Mutating a minibinder against the copper-sensing repressor CsoR

Target, CsoR from Actinomycetota: MTTDETATARDHAGGGHTGHGYLPEKDKFIRRLKLIEGQARGLQRMVEQEAYCIDILTQVSAMTKALESVGLGLLHDHMNHCVVEAARESDEAAAAKVDEAMKAITRLVKS

Starting binder, 68 residues: SEEELEEKLEEVAEKAEEGDPDASEEEYELKKKEIKMEAKKVLEKAKKINPKLYAFTYNKTLYDLFGQ

Co-folded model of the target and the binder:
């Protein structure tokens, strides 16, 4: 259930039912972020209950990886769009946009 | 193959959503592999659209990303 079911779809005169999303994967990202939010609340409870420190650190690592996975997914979905748009601009603008996109990918993949 | 990667990601993602630390790490690693595969496709498409776009960014990024 998203609360933003009308904002983007109206702009596109959506042919599909929902008219909710201009990004087919948007709902998956939001759902995953809600799960990660729950992980953060779980960490809060572990601290309140004075859980074993290593168990807390393990869950911090799991949450960090989960959040980075969302970031990689977002970048994956936008990668082709950014490159195609850059290719239709001047050579300098195109090179700069492609360079920025690939640097972001490299940073996330190598981290 | 890509199909095998997608199937593995689905299985691992279910466990990662439950907060499993090993599954969370594996999901991240598999998504990095997925990104590397897709980056090659995107760069090849960009090369076809505008060959001049390829020279500077492709070589630097590919070396950093794939060790090529």
């Amino acid at each position: 259930m998203t609360t933003d079911e009308t904002a983007t779809a109206r702009d596109h005169a959506g042919g599909g039912h929902t008219g909710h999303g201009y990004l087919p994967e948007k709902d998956k990202f939001i759902r995953r972020l809600k799960l990660i939010e729950g992980q953060a609340r779980g960490l809060q409870r572990m601290v309140e209950q004075e859980a074993y420190c290593i168990d807390i650190l393990t869950q911090v690592s799991a949450m960090t990886k989960a959040l980075e996975s969302v970031g990689l997914g977002l970048l994956h979905d936008h990668m082709n769009h950014c490159v195609v748009e850059a290719a239709r601009e001047s050579d300098e603008a195109a090179a700069a946009k492609v360079d920025e996109a690939m640097k972001a990918i490299t940073r996330l993949v190598k981290s | 193959s890509e199909e095998e990667l997608e199937e593995k990601l689905e299985e691992v993602a279910e466990k990662a959503e439950e907060g499993d630390p090993d599954a969370s790490e594996e999901e991240y690693e598999l998504k990095k592999k997925e990104i590397k595969m897709e980056a090659k496709k995107v760069l090849e498409k960009a090369k076809k659209i505008n060959p001049k776009l390829y020279a500077f960014t492709y070589n630097k990024t590919l070396y950093d990303l794939f060790g090529q």

The site lay along the target's helices, running from basic Arg32 and Lys65, across a largely hydrophobic stretch around Leu72, Met102 and Val109, to acidic Asp91. The binder covered it mainly with its second and third helices. Every structure and binding effect here was predicted by computation, not measured.

Each mutant was made from, and compared with, the best design so far, called the working design. Mutations were always in the binder, and the residues they touched belonged to the target.

1. The first mutant had serine in place of Ile35, phenylalanine in place of Lys60 and glutamate in place of Asp64. Only Ile35 had steady contacts, with target Leu72 and His76. The predicted outcome was a large loss of binding, and no reliable pose emerged. Removing a hydrophobic side chain from the middle of helix 2 was a plausible cause.

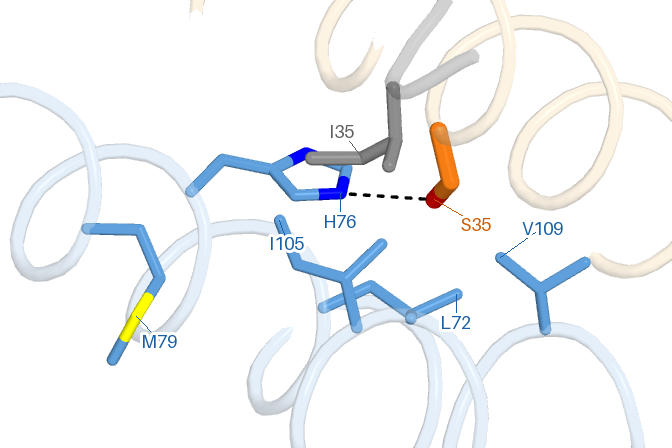
Serine (orange) in place of Ile35 (gray), with target residues including Leu72 and His76 (blue). In every panel, a dashed line is a polar contact in that particular model; the discussion ignores those that don't recur across predictions.

2. This mutant carried tyrosine in place of Lys32, leucine in place of Glu34 and asparagine in place of Asp64. Lys32 had rested against target Val109 and hydrogen-bonded to its backbone; the others had no steady partners. Computed affinity stood far below that of the working design. The binder could not be placed with confidence, leaving the cause open.

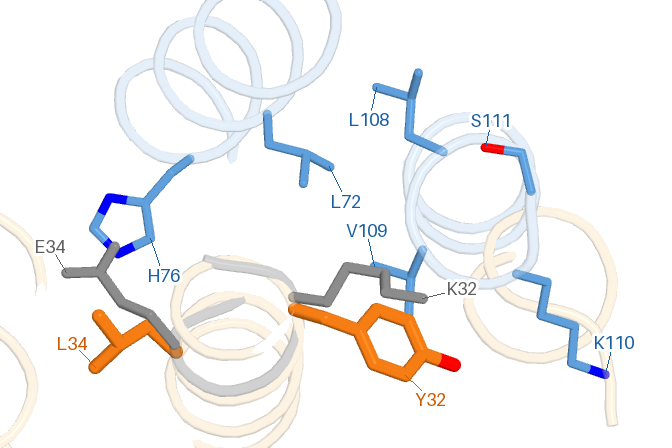
Tyrosine and leucine in place of Lys32 and Glu34, overlaid on the earlier pose, with target His76 and Val109.

3. Next came aspartate in place of Gly19, leucine in place of Glu34 and leucine in place of Thr61. Gly19, in a loop, had grazed target Gln39, Gln59 and Ala62, while Thr61 had met Met102. Binding was estimated to be greatly diminished, with no dependable pose. Glycine allows unusual backbone angles, so the loop may have been strained, though either leucine could have contributed.

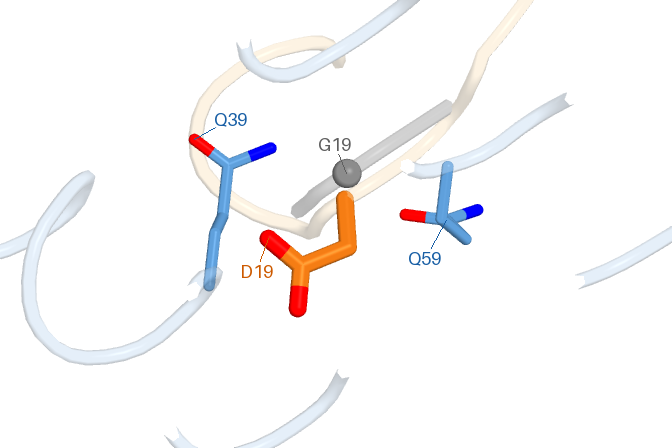
Aspartate in place of Gly19, with target Gln39 and Gln59.

4. Methionine went in place of Ile35, which had touched target Leu72 and His76, and arginine in place of Ile49, which had touched Ala87. With this pair, the binder was predicted to bind far more tightly, and it became the working design. The pose shifted. Met35 kept the old partners and added target Leu75, Ile105 and Val109, while Arg49 formed a salt bridge with Asp91. Binder Glu25 also paired with target Lys65, and binder Ala39 and Val42 reached Met102, although binder Tyr28 lost a hydrogen bond. Fuller hydrophobic packing and complementary charges probably helped, but neither mutation could be credited alone.

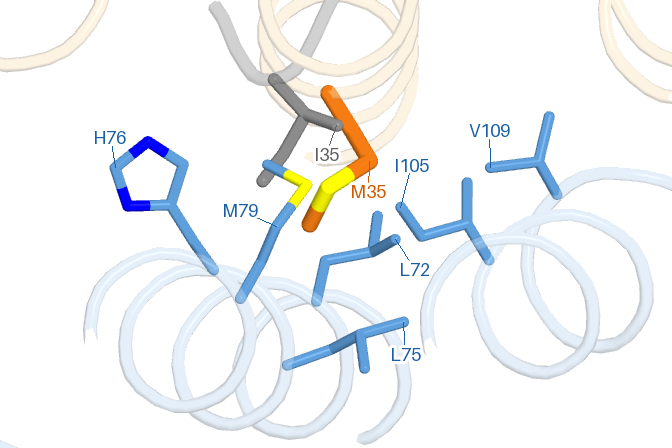
Methionine in place of Ile35, with target Leu72, Leu75, His76, Ile105 and Val109.

5. Leucine went in place of Lys31, isoleucine in place of Lys36 and leucine in place of Tyr54. Lys31 had lain against target Ser69 and Leu72, Lys36 against Val109, and Tyr54 against Ala95 and Val98, with a hydrogen bond to the Ala95 backbone. Against the working design, the modelled result was a heavy loss. No trustworthy pose remained to show which change mattered.

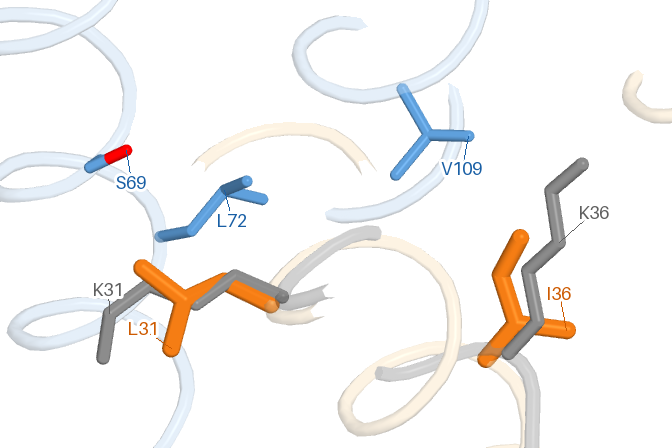
Leucine and isoleucine in place of Lys31 and Lys36, overlaid on the earlier pose, with target Ser69, Leu72 and Val109.

6. This mutant had threonine in place of Glu25, leucine in place of Lys32 and valine in place of Glu38. Glu25 had formed the salt bridge with target Lys65, and the others had touched Val109 and Met79, respectively. Predicted affinity fell far below the working design's. Thr25 only brushed Lys65, Leu32 lay against Leu72, and Val38 stayed on Met79. Binder Lys36 and Thr57 also lost packing contacts. The missing salt bridge was a likely contributor, since threonine is short and uncharged.

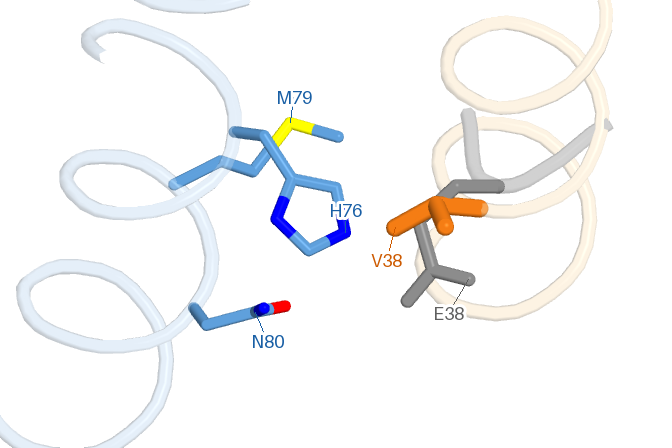
Valine in place of Glu38, with target His76, Met79 and Asn80.

7. Glutamine went in place of Glu27, tyrosine in place of Asn50 and glutamate in place of Asp64. Glu27 and Asp64 had made salt bridges with target Arg32 and Lys110, respectively, while Asn50 had skimmed Asp91. The calculation indicated sharply diminished binding and gave no settled pose. Neutralizing a partner of Arg32 may have been part of the cost.

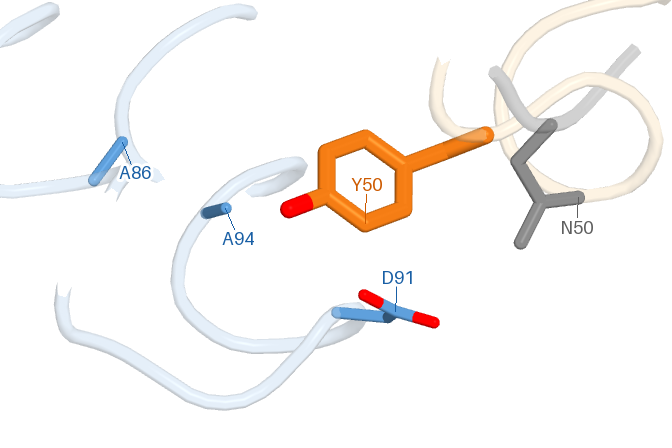
Tyrosine in place of Asn50, overlaid on the earlier pose, with target Ala86, Asp91 and Ala94.

8. Arginine went in place of Glu34, which had just reached target His76, and valine in place of Arg49, the partner of Asp91. This binder was expected to hold the target far more loosely. Arg34 leaned on His76, and Val49 touched Asp91 but could not pair with its charge. Binder Thr57 also lost a hydrogen bond to target Asp99. The result suggested that the Arg49 salt bridge mattered, without isolating it.

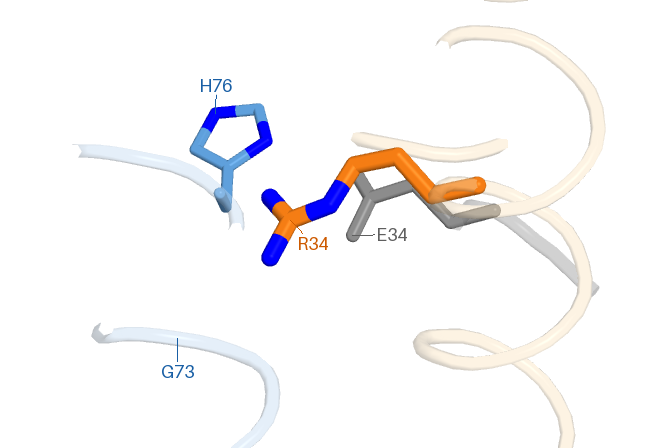
Arginine in place of Glu34, with target Gly73 and His76.

9. Here leucine stood in place of Pro21, tyrosine in place of Glu27 and histidine in place of Leu65. Pro21 had touched target Thr58 and Ala62, Glu27 had paired with Arg32, and Leu65 had covered Thr106 and Val109. The computed outcome was a large loss, with the pose uncertain. Removing the acid and putting a polar ring beside Val109 were both reasonable suspects.

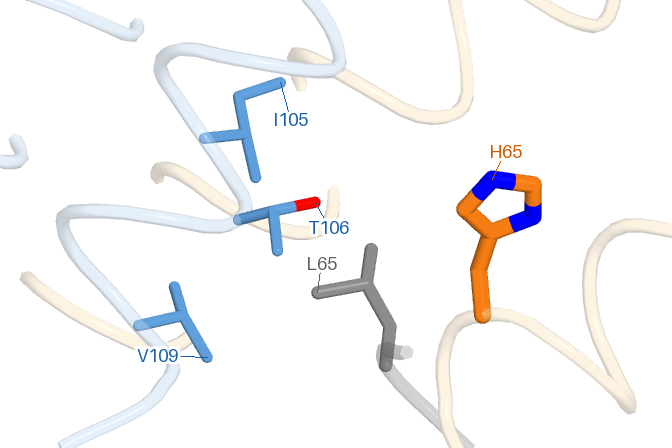
Histidine in place of Leu65, overlaid on the earlier pose, with target Ile105, Thr106 and Val109.

10. Leucine went in place of Met35, which had occupied the target's patch around Leu72 and Ile105, and phenylalanine in place of Glu38, which had touched Met79. Modelled affinity stood about level with that of the working design, which was retained. Leu35 kept methionine's partners except Leu75, and Phe38 spread across His76, Met79 and Asn80. Another hydrophobic residue apparently served at position 35, unless the two changes offset each other.

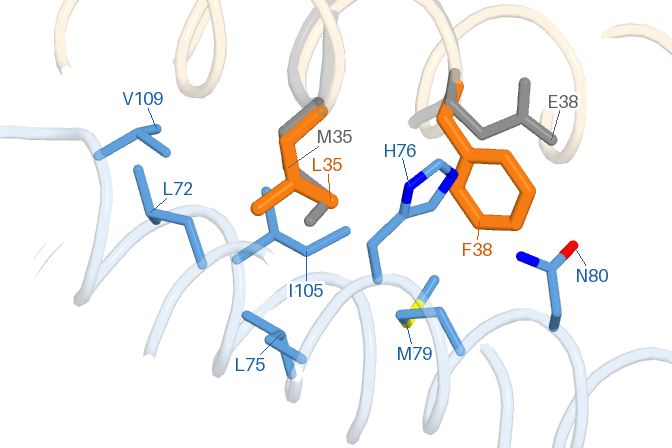
Leucine and phenylalanine in place of Met35 and Glu38, with target Leu72, His76, Met79 and Asn80.

11. This mutant had leucine in place of Pro21, isoleucine in place of Ser24 and phenylalanine in place of Tyr54. Pro21 had touched target Thr58 and Ala62, Ser24 had touched Ala62, and Tyr54 had contacted Val98 and hydrogen-bonded to Ala95. The mutations were estimated to boost binding, and the mutant became the working design. Leu21 made only glancing contacts, but Ile24 settled against target Lys65 and Ala66, and Phe54 against Ala94, Ala95 and Val98. Target Arg32 gained a salt bridge with binder Glu17 and a hydrogen bond with the backbone of binder Ala13. These and the added nonpolar packing may have outweighed losing tyrosine's hydrogen bond.

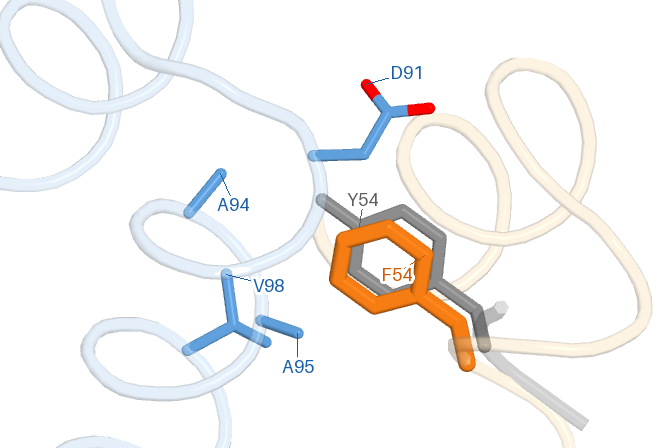
Phenylalanine in place of Tyr54, with target Ala94, Ala95 and Val98.

12. Arginine went in place of Lys31, which had touched target Ser69 and Leu72, and glutamine in place of Glu34, which had touched His76. This version was predicted to bind much like the working design and was not kept. Both residues preserved those contacts, which probably explained the tolerance, although Arg31 brought its positive charge close to target Arg32.

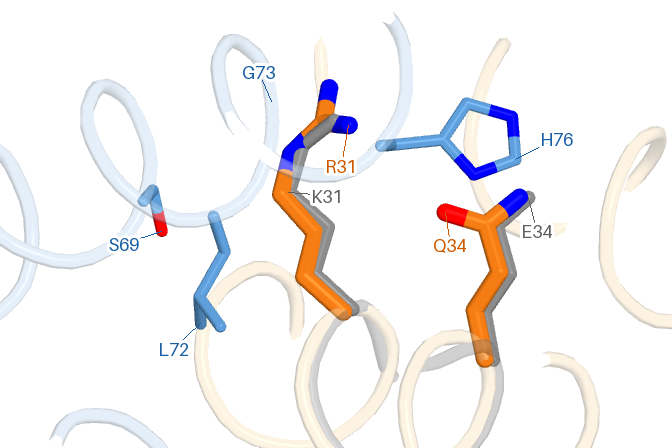
Arginine and glutamine in place of Lys31 and Glu34, with target Ser69, Leu72 and His76.

13. Arginine in place of Lys31 returned, with leucine in place of Glu38 and proline in place of Leu53. Lys31 had met target Ser69 and Leu72, Glu38 had grazed His76, and Leu53 had lain against Asp91, Glu92 and Ala95. The predicted result was a severe loss. Arg31 sat as in the previous mutant and Leu38 reached His76 and Met79, but Pro53 had no steady partner, and binder Arg49 and Thr57 lost contacts. Proline, lacking a backbone amide hydrogen, probably disturbed helix 3.

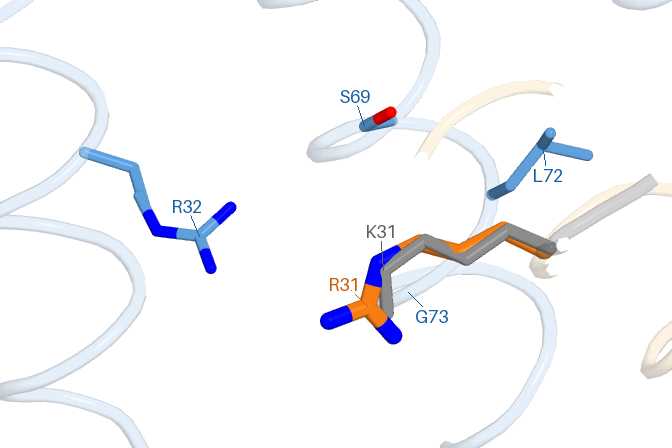
Arginine in place of Lys31, with target Arg32, Ser69 and Leu72.

14. Two starting residues came back: proline in place of Leu21, which had brushed target Gln59 and Ala62, and isoleucine in place of Met35, on the Leu72 patch. Computed affinity stayed about level, and the working design was unchanged. Pro21 made no steady contact, while Ile35 covered much the same patch, trading Val109 for Met79. This hinted that the earlier gains owed more to the mutations at positions 49, 24 or 54.

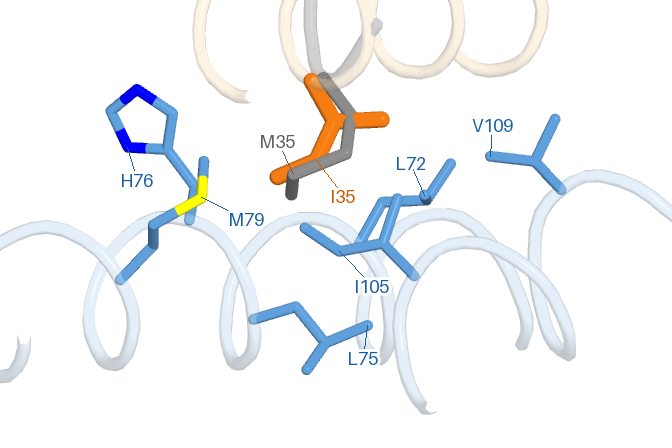
Isoleucine in place of Met35, with target Leu72, Leu75, Met79 and Ile105.

15. Lysine went in place of Ala16, and phenylalanine in place of both Ile24 and Tyr28. Ala16 had just reached target Arg32, Ile24 had touched Lys65 and Ala66, and Tyr28 had spanned Lys65, Glu68 and Leu72. Binding was estimated to drop steeply, and no credible pose was found. Charge repulsion near Arg32, crowding at position 24 or the missing hydroxyl could each have contributed.

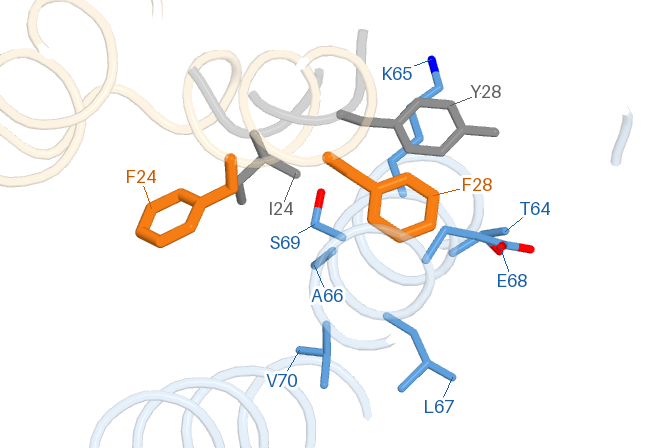
Phenylalanine in place of Ile24 and Tyr28, overlaid on the earlier pose, with target Lys65, Ala66 and Glu68.

16. This mutant had valine in place of Leu43, asparagine in place of Arg49 and tyrosine in place of Asn50. Leu43 had touched target Met102. Arg49 and Asn50 had both engaged Asp91, and the arginine had also hydrogen-bonded to the backbone of Ala86 and Glu89. The binder was predicted to bind far more loosely and had no reliable placement. Dismantling that polar network was a likely cause, though shortening Leu43 could also have hurt.

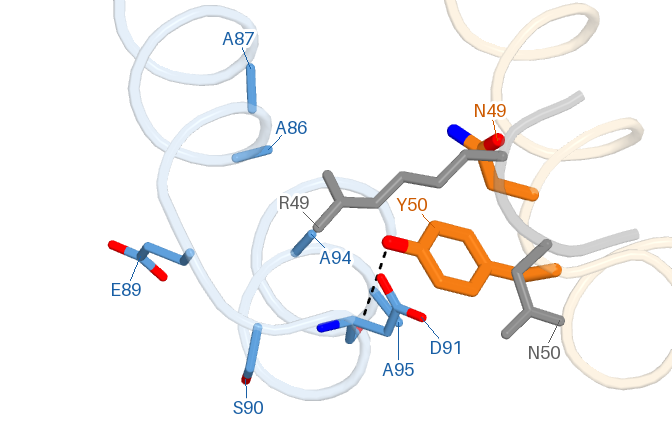
Asparagine and tyrosine in place of Arg49 and Asn50, with target Ala86, Glu89 and Asp91.

The best design was mutant 11, predicted to bind far better than the start, with a confidently modelled interface. It carried Leu21, Ile24, Met35, Arg49 and Phe54.

Its sequence: SEEELEEKLEEVAEKAEEGDLDAIEEEYELKKKEMKMEAKKVLEKAKKRNPKLFAFTYNKTLYDLFGQ

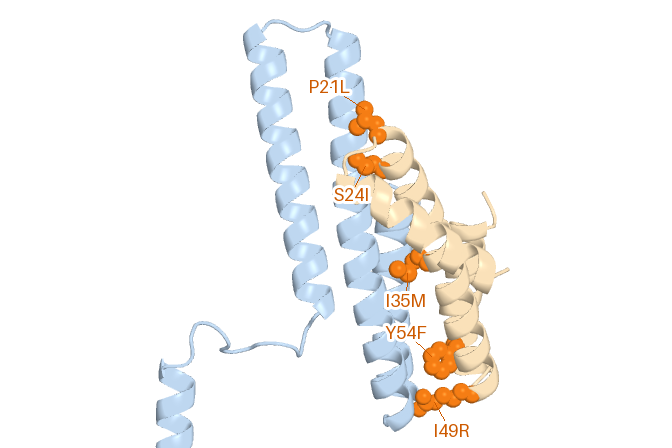
The final complex, with the target pale blue, the binder pale orange and side chains differing from the start as orange spheres.

Taken together, the predictions favored a hydrophobic center with complementary charges at either end. In the center, binder position 35 suited methionine, leucine or isoleucine against target Leu72 and Ile105. Binder Val42, Leu43 and Thr61 met target Met102, binder Leu65 covered target Val109, and an aromatic ring at position 54 lay on target Ala95 and Val98.

At the target's basic end, they favored glutamates at binder positions 17, 25 and 27, facing target Arg31, Arg32 and Lys65, with packing from binder Ile24 and Tyr28. At the acidic end, they favored a long, positive arginine at position 49, with binder Asn50 beside it, engaging target Asp91. Position 21 appeared to matter little.

The changes to avoid, each seen only alongside other mutations, were removing the charges at binder positions 25, 27 or 49, putting polar residues at 35 or 65, and introducing proline into helix 3. Extra hydrophobicity was no general route to tighter predicted binding, and mutants that gave up a salt bridge for it fared much worse.